Student: How does an antibody grip a surface that mixes acidic, basic and greasy side chains? My target is a bacterial GIY-YIG nuclease family protein.

Target sequence: MYYVYILQSKKNQSLYIGYTTDIEKRLTEHNSGKSQATRPFRPYELIYYEAFVNMKDAKSREEYLKSGWGRRTINKMLKNYFL

Starting Fv, each chain numbered sequentially: VH: QVQLKQSGPGLVQPSQSLSITCTVSGFGFELSSFHWVRQSPGKGLEWLGVIRADGKTYYNTPFTSRLSINKDNSKSQVFFKMNSLQSNDTAIYYCARTNLIIAPHFEYWGQGTLVTVSA VL: DILLTQSPVILSVSPGERVSFSCRASQSIYSAAHWYQQRTNGSPRLLIKYADFLNDGIPSRFSGSGSGTDFTLSINSVESEDIADYYCQQVYSYPYTFGAGTKLELK

In silico complex, binder last:
């Protein structure tokens, strides 16, 4: 399975959207400081993920969620989480 | 409150199998990974394996031929089975829980099951 | 397998003293180290996650530091309830491994 996931920083509440085939391993990499992009604002929590059978569909979804329209989608689908 | 309660026999004869059930209360069982760790005077804390939230298992190399971890989501139970016990398998066996959300740190532990392998 | 070496084996201190526990990994594990407390007849209790994040419900006198290969757990003012064994763990890769522990005792 191919996963698209959303993390939220416990430090500054910022969101990180990513792609992986192993969420548990990838989250450990983020929270252990291995990933340069997320290191300054660790630790992160996983707040959402989607699974795809096809890698290209997952990568297209990741690209969409990183867009301005994607942010609106995230706010709508996780409205209760964001208060 | 998440709690892990362990059951299973304490005395095992050589070459017999060990079975321990970890019964979990509280929410989030299906999103969690469950690890098994044993503790002995000779080897200290030793990681044995994991069953992840999706049901995939990973075992520490020395145990791959004789260890089986399973779960039942409907009963919130994790099952540990190890075959062919010998005296050096005498230890306290723990189940421990992580979850998918925060990556692997063992926040919740069972009370431990002392397993003694008799001569 | 990633070896974790803890030192010293035993720490003897008086109440109120500052103590530090050392854990060294055989290779870089970034900050993928956790610290546990185990009291006599108890299960391990998570204190510090990812080298320096205090777990919820743990007293603020506990702290952690380090990255790469060298990690430190500190208690800034030891209390009698802190008498226990202390273990580091790496979660960088399977198999997860633990240090051999450091025993904290009061004089």
């Amino acid at each position: 399975m191919y996963y698209v996931y959303i993390l939220q920083s416990k430090k500054n509440q910022s969101l990180y959207i990513g792609y992986t085939t192993d969420i548990e391993k990838r989250l450990t990499e983020h929270n252990s400081g291995k990933s340069q992009a997320t290191r300054p604002f660790r630790p992160y929590e996983l707040i959402y993920y989607e699974a795809f059978v096809n890698m290209k569909d997952a990568k297209s979804r990741e690209e969409y969620l990183k867009s301005g329209w994607g942010r609106r989608t995230i706010n709508k689908m996780l409205k209760n989480y964001f208060l | 409150q998440v709690q892990l309660k362990q059951s299973g026999p304490g005395l095992v004869q050589p070459s017999q199998s060990l079975s321990i059930t970890c019964t979990v209360s509280g929410f989030g069982f299906e999103l969690s990974s469950f690890h098994w760790v044993r503790q002995s005077p000779g080897k200290g804390l030793e990681w044995l394996g994991v069953i992840r939230a999706d049901g995939k298992t990973y075992y520490n190399t020395p145990f791959t031929s004789r260890l089986s971890i399973n779960k039942d989501n409907s009963k919130s139970q994790v099952f540990f089975k190890m075959n062919s016990l010998q005296s050096n398998d005498t230890a306290i066996y723990y189940c421990a829980r992580t979850n998918l959300i925060i990556a692997p740190h063992f926040e919740y532990w069972g009370q431990g099951t002392l397993v003694t392998v008799s001569a | 397998d990633i070896l974790l070496t803890q030192s010293p084996v035993i720490l003897s201190v008086s109440p109120g003293e500052r103590v530090s526990f050392s854990c060294r990994a055989s290779q870089s594990i970034y900050s993928a180290a956790h610290w546990y407390q185990q009291r006599t007849n108890g299960s391990p209790r998570l204190l510090i996650k990812y080298a320096d994040f205090l777990n919820d419900g743990i007293p603020s006198r506990f702290s952690g530091s380090g990255s790469g290969t060298d990690f430190t757990l500190s208690i800034n003012s030891v209390e009698s309830e802190d008498i226990a064994d202390y273990y580091c763990q790496q979660v960088y890769s399977y198999p997860y491994t633990f240090g051999a522990g450091t025993k904290l005792e009061l004089k």

Tutor: It has to satisfy charges and polar groups while covering a helix, a strand and neighbouring loops. At the start, the heavy chain meets target D22, E24 and L46, while the light chain meets N31, S32, K34, R42 and P43. All structures and binding outcomes here are predictions, with no measured affinities behind them.

Student: In the first round, does heavy-chain R52->K/light-chain Y92->F gain or lose affinity?

Tutor: It loses predicted affinity. In CDR-H2, lysine keeps arginine's salt bridges to target D22 and E24, but not its packing against E24. In CDR-L3, phenylalanine lacks the hydroxyl that hydrogen-bonds to target K34. Either loss could matter, and the starting design remains the baseline.

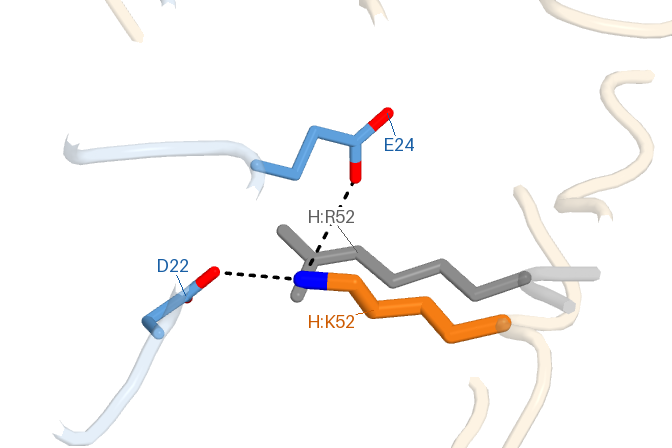
Heavy-chain R52->K beside target D22 and E24, with the old side chain gray, the new one orange and target residues blue. The close-ups each come from a single predicted structure, whose polar contacts are dashed; the discussion ignores those that don't recur across predictions.

Student: Is heavy-chain R52->F/light-chain Y30->Q worth making?

Tutor: Probably not; binding is predicted to fall sharply, and the complex has no reliable arrangement. Phenylalanine cannot replace arginine's salt bridges, and glutamine removes the CDR-L1 ring lying against target S32 and K34.

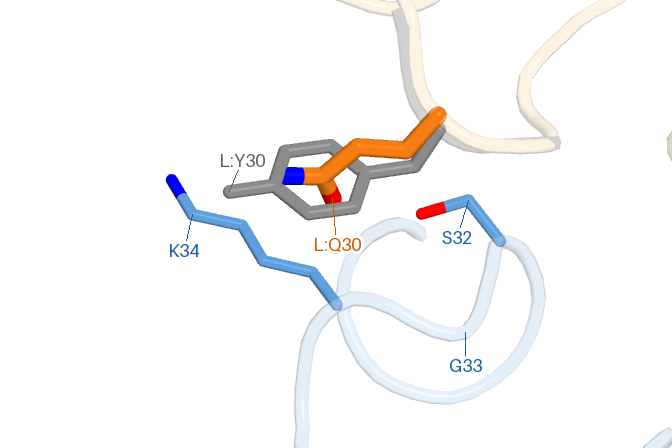
Light-chain Y30->Q, overlaid on the baseline pose, near target S32, G33 and K34.

Student: Is heavy-chain R52->Y/light-chain Y50->F worse than the baseline?

Tutor: Yes, far worse in the prediction, with no trustworthy placement. The positive charge facing target D22 and E24 is gone again. Light-chain Y50, in CDR-L2, rests against target N31 and hydrogen-bonds to the R42 backbone, so losing its hydroxyl may also hurt.

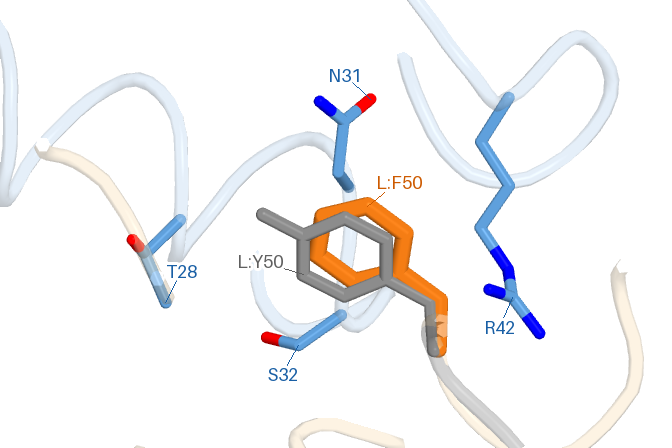
Light-chain Y50->F, overlaid on the baseline pose, near target T28, N31, S32 and R42.

Student: Does heavy-chain S33->Q with light-chain V91->F/Y92->L weaken the interaction?

Tutor: Yes, the modelled interaction weakens greatly. In CDR-H1, glutamine keeps serine's hydrogen bond to target E24 and adds packing, while light-chain F91 presses against target T28. But L92 gives up the K34 hydrogen bond, and light-chain F53 leaves target R42 and picks up K10. The added bulk may shift the fit.

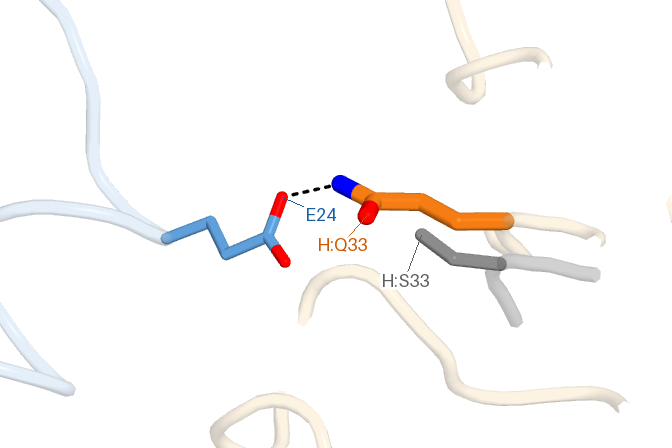
Heavy-chain S33->Q beside target E24.

Student: Does heavy-chain I101->V/light-chain S31->A improve affinity?

Tutor: Yes, predicted affinity improves, and this becomes the baseline. In CDR-H3, isoleucine leans on target L46; the smaller valine lies against E45 and forms a backbone-to-backbone hydrogen bond with L46. Light-chain A31 loses serine's hydrogen bond to target R42 but keeps its backbone bond and packing with S32. A closer approach to the strand may help, though neither substitution is isolated.

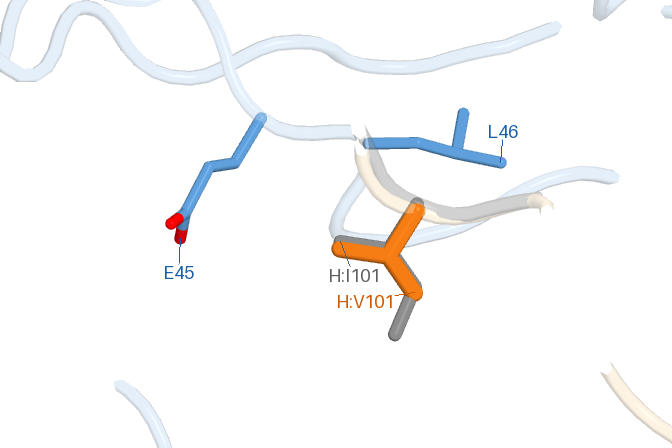
Heavy-chain I101->V beside target E45 and L46.

Student: Tell me whether heavy-chain I102->T/light-chain D52->E gains or loses affinity.

Tutor: It gains in the prediction, so both carry forward. Threonine sits against target E45 as isoleucine does, and light-chain E52 keeps the salt bridge to target R42. Light-chain Y50 even loses its bond to the R42 backbone, so the contacts don't explain the gain. A more polar neighbour may simply suit E45.

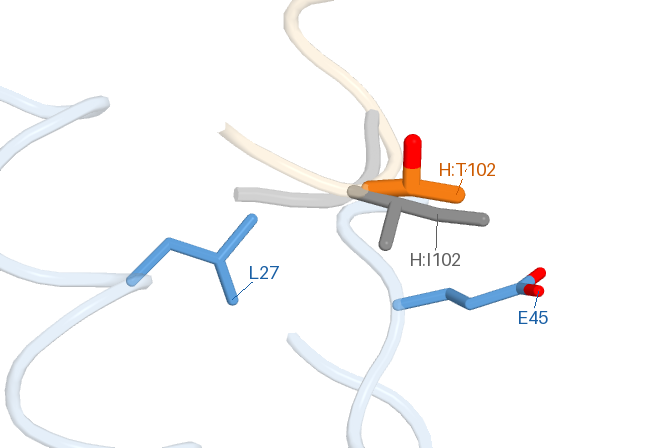
Heavy-chain I102->T near target L27 and E45.

Student: What about heavy-chain R52->D/light-chain Y50->K? Worth it?

Tutor: Probably not; a steep drop is predicted, and the docking becomes uncertain. Aspartate would face the like charges of target D22 and E24. Lysine removes a ring now covering target T28, N31 and S32, and brings positive charge near R42.

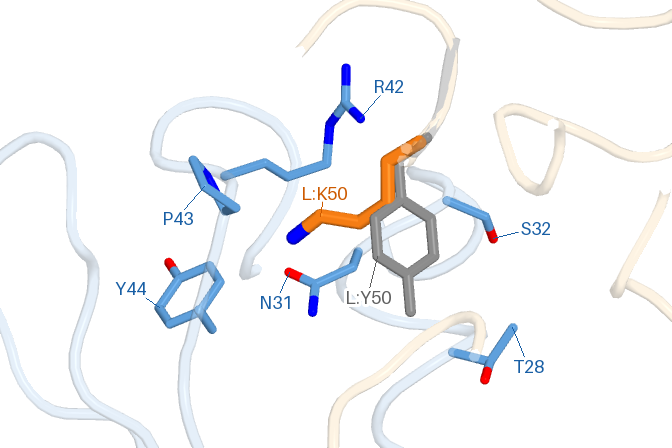
Light-chain Y50->K, overlaid on the baseline pose, near target T28, N31, S32 and R42.

Student: Is heavy-chain L100->I/light-chain Y92->R worse than the baseline?

Tutor: No, it is computed to be about equivalent, and the baseline stays. Isoleucine keeps leucine's contacts with the target's hydrophobic I23, L46 and Y49, dropping E24. Light-chain R92 finds no lasting partner, which suggests the tyrosine's K34 hydrogen bond is dispensable here.

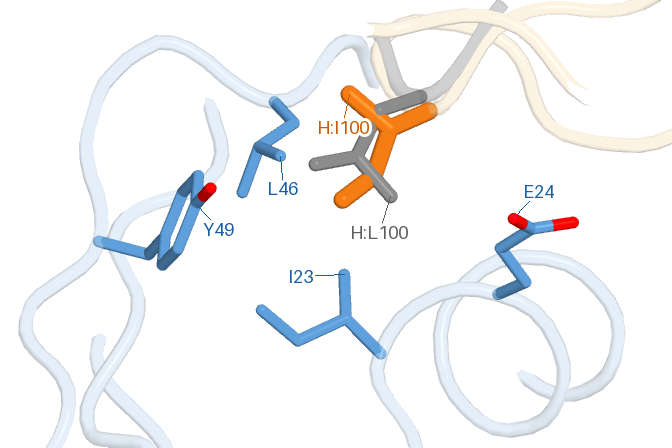
Heavy-chain L100->I among target I23, E24, L46 and Y49.

Student: Does light-chain Y30->F/Y50->L/F53->R weaken the interaction?

Tutor: Yes, it is predicted to weaken. F30 still covers target S32 and K34, but L50 keeps only N31, and R53 holds P43 while losing R42. The salt bridge from light-chain E52 to R42 also goes, perhaps disturbed by the new positive charge next door.

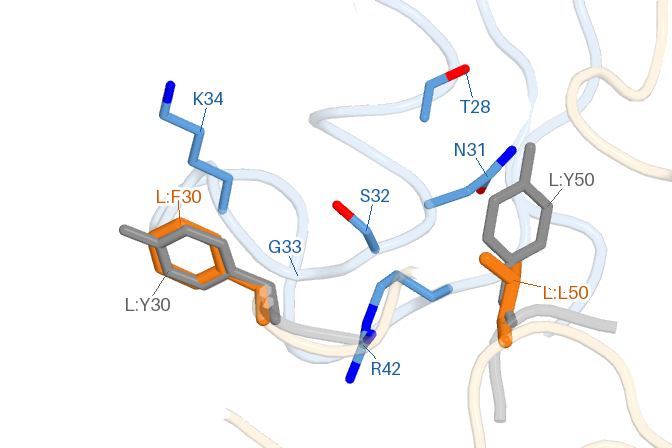
Light-chain Y30->F/Y50->L near target T28, N31, S32, K34 and R42.

Student: Does light-chain Y30->E/Y50->A improve affinity?

Tutor: No, predicted affinity drops heavily, with no dependable binding mode. Both rings flanking target S32 are removed. Glutamate might in principle pair with target K34, but it offers no broad flat surface, and alanine would leave a gap by N31.

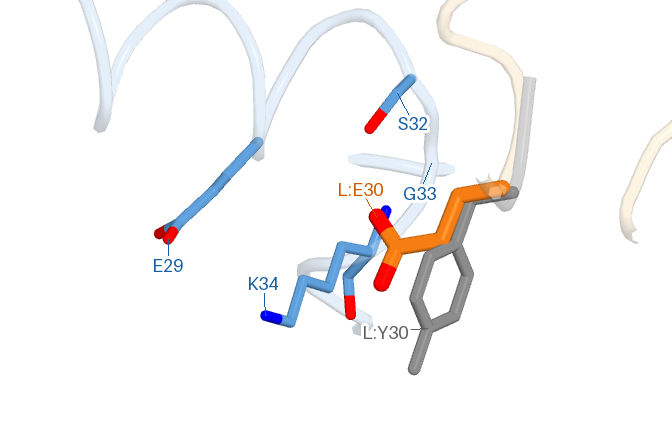
Light-chain Y30->E, overlaid on the baseline pose, near target E29, S32 and K34.

Student: Does heavy-chain L100->I/V101->S/P104->N gain or lose affinity?

Tutor: It gains predicted affinity and becomes the baseline. I100 narrows its contacts to target L46. S101 keeps the backbone bond to L46 and shifts its packing there from E45. Asparagine retains proline's contact with target T28 and adds a hydrogen bond, which proline's side chain cannot make. That bond is a plausible contributor, but all three substitutions arrive together.

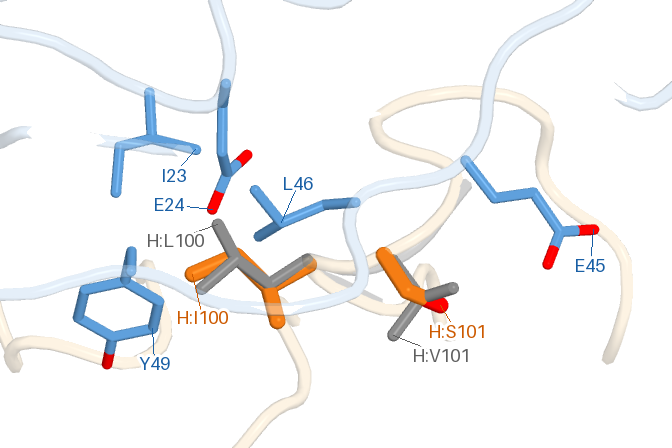
Heavy-chain L100->I/V101->S near target I23, E24, E45, L46 and Y49.

Student: Is heavy-chain A53->P/N99->P worth it?

Tutor: Not for binding; little change is expected, so the baseline stands. Position 53 only grazes target E24, and 99 has no persistent target contact, with either residue. Nearby, light-chain Y50 gains packing with target T28 as heavy-chain N104 loses it.

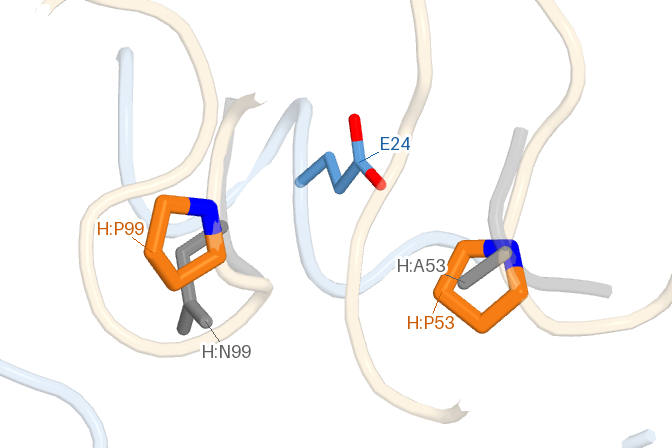
Heavy-chain A53->P/N99->P with target E24.

Student: Is heavy-chain N104->R/light-chain Y50->R worse than the baseline?

Tutor: Yes, much worse in the model, which cannot place it convincingly. The substitutions replace a compact hydrogen-bond partner for target T28 and the ring against N31 and S32. Two long, positive side chains may be hard to accommodate along this helix.

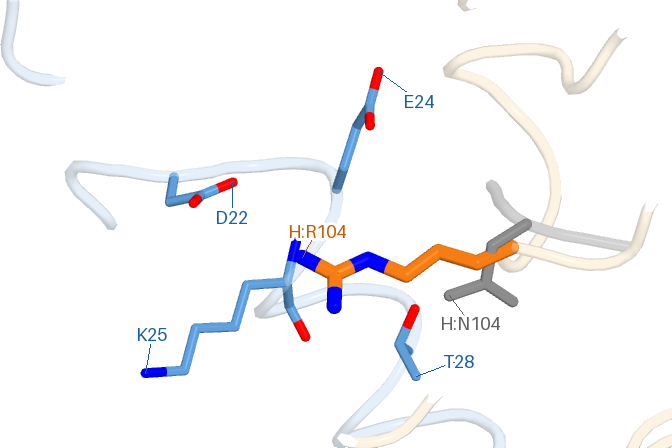
Heavy-chain N104->R, overlaid on the baseline pose, near target D22, E24, K25 and T28.

Student: Does heavy-chain S101->N/T102->S with light-chain Y50->I weaken the interaction?

Tutor: Yes, the prediction is weaker binding. N101 touches target L46 but loses the backbone bond, S102 leaves E45 and merely brushes L27, and I50 keeps N31 without S32. Heavy-chain A103 and N104 also lose packing with target L27 and T28, suggesting that CDR-H3 sits less snugly.

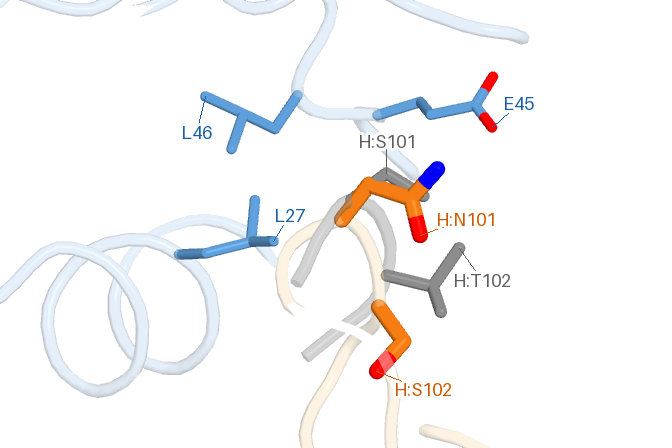
Heavy-chain S101->N/T102->S near target L27, E45 and L46.

Student: Does heavy-chain T102->V/light-chain A32->T improve affinity?

Tutor: No, computed affinity drops. Valine still meets target E45, though without threonine's hydroxyl. Light-chain T32 presses on target S32, which alanine scarcely reaches, while light-chain Y50 loses S32 and heavy-chain N104 loses its T28 packing. Lost polarity or crowding could be responsible.

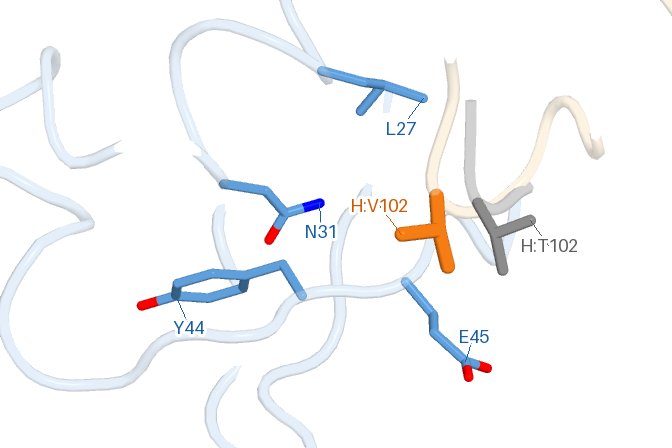
Heavy-chain T102->V near target L27, N31, Y44 and E45.

Student: Tell me whether heavy-chain I100->L/light-chain A32->L gains or loses affinity.

Tutor: It loses a great deal of predicted affinity. Heavy-chain L100 regains target I23, E24 and Y49, and light-chain L32 reaches T28 and S32. Yet light-chain A31 and Y50 lose their S32 packing, and heavy-chain N104 its T28 packing. Since earlier baselines carry L100, I suspect that bulk at light-chain 32 displaces its neighbours.

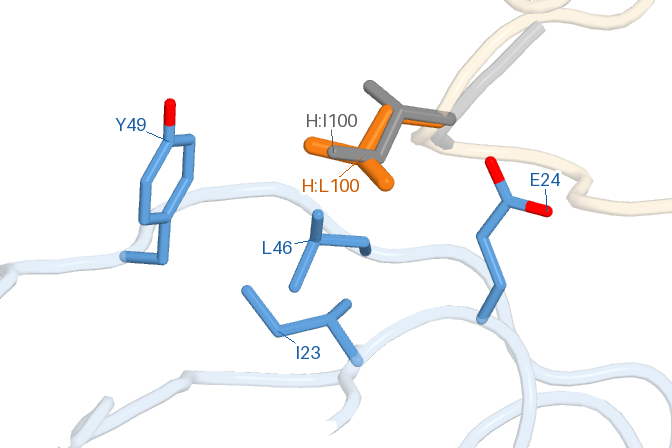
Heavy-chain I100->L among target I23, E24, L46 and Y49.

Student: Is heavy-chain S101->R/N104->D worth making?

Tutor: Not for binding; it is predicted to be about the same, and the baseline stays. Arginine keeps the backbone bond to target L46, adds another hydrogen bond to that backbone and forms a salt bridge with E45. Aspartate keeps the T28 hydrogen bond but loses the packing. The effects may cancel, or the cost of stripping water from the charges may absorb the gain.

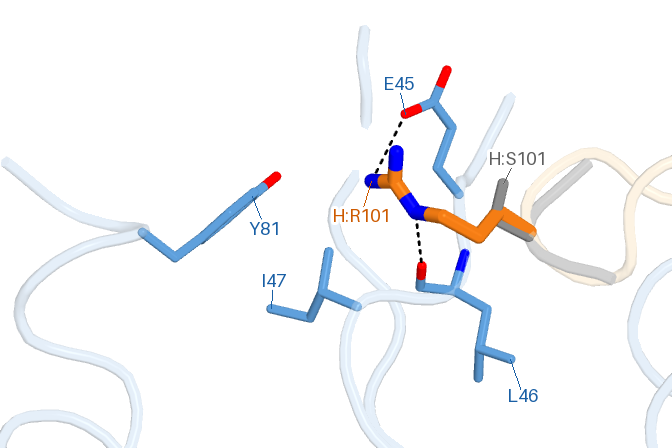
Heavy-chain S101->R near target E45, L46, I47 and Y81.

Student: Which design comes out best overall?

Tutor: The baseline set in round eleven, predicted to bind far better than the start, with a confidently modelled interface. It carries heavy-chain L100->I/I101->S/I102->T/P104->N and light-chain S31->A/D52->E.

Final sequences: VH: QVQLKQSGPGLVQPSQSLSITCTVSGFGFELSSFHWVRQSPGKGLEWLGVIRADGKTYYNTPFTSRLSINKDNSKSQVFFKMNSLQSNDTAIYYCARTNISTANHFEYWGQGTLVTVSA VL: DILLTQSPVILSVSPGERVSFSCRASQSIYAAAHWYQQRTNGSPRLLIKYAEFLNDGIPSRFSGSGSGTDFTLSINSVESEDIADYYCQQVYSYPYTFGAGTKLELK

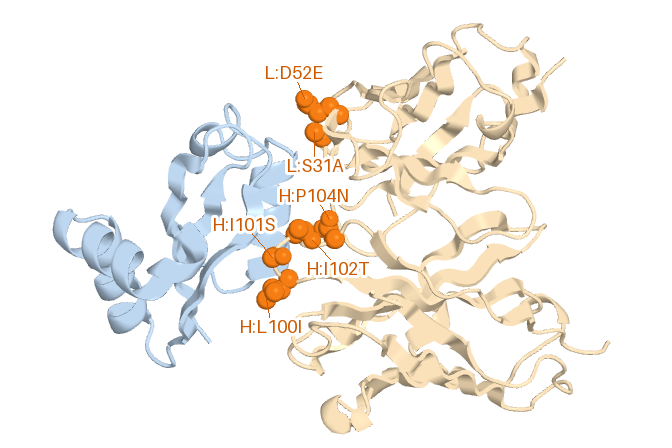
The final complex, with the target pale blue, the binder pale orange and side chains that differ from the start as orange spheres.

Student: So what does this target want from a binder?

Tutor: The predictions favor matched charges on either side: heavy-chain R52 at the target's acidic D22 and E24, supported by the hydrogen bond from heavy-chain S33, and light-chain E52 at target R42.

Between them, they favor a compact, partly polar CDR-H3. Heavy-chain 100 supplies a branched hydrophobe against target L46. At 101, the backbone bond to L46 seems more important than the side chain, since valine, serine and arginine all support it. Threonine at 102 meets target E45, alanine at 103 meets L27, and asparagine at 104 hydrogen-bonds to T28.

On the light chain, they favor aromatic rings: Y30 against target S32 and K34, Y50 against N31 and S32, and F53 against R42 and P43. Small A31 pairs its backbone with target S32.

They argue against replacing heavy-chain R52 or light-chain Y50, putting a non-aromatic residue at light-chain 30, or enlarging light-chain A32. Those substitutions always come with others, so individual blame remains an inference. They also give no reason to chase extra contacts that loosen the ones already there.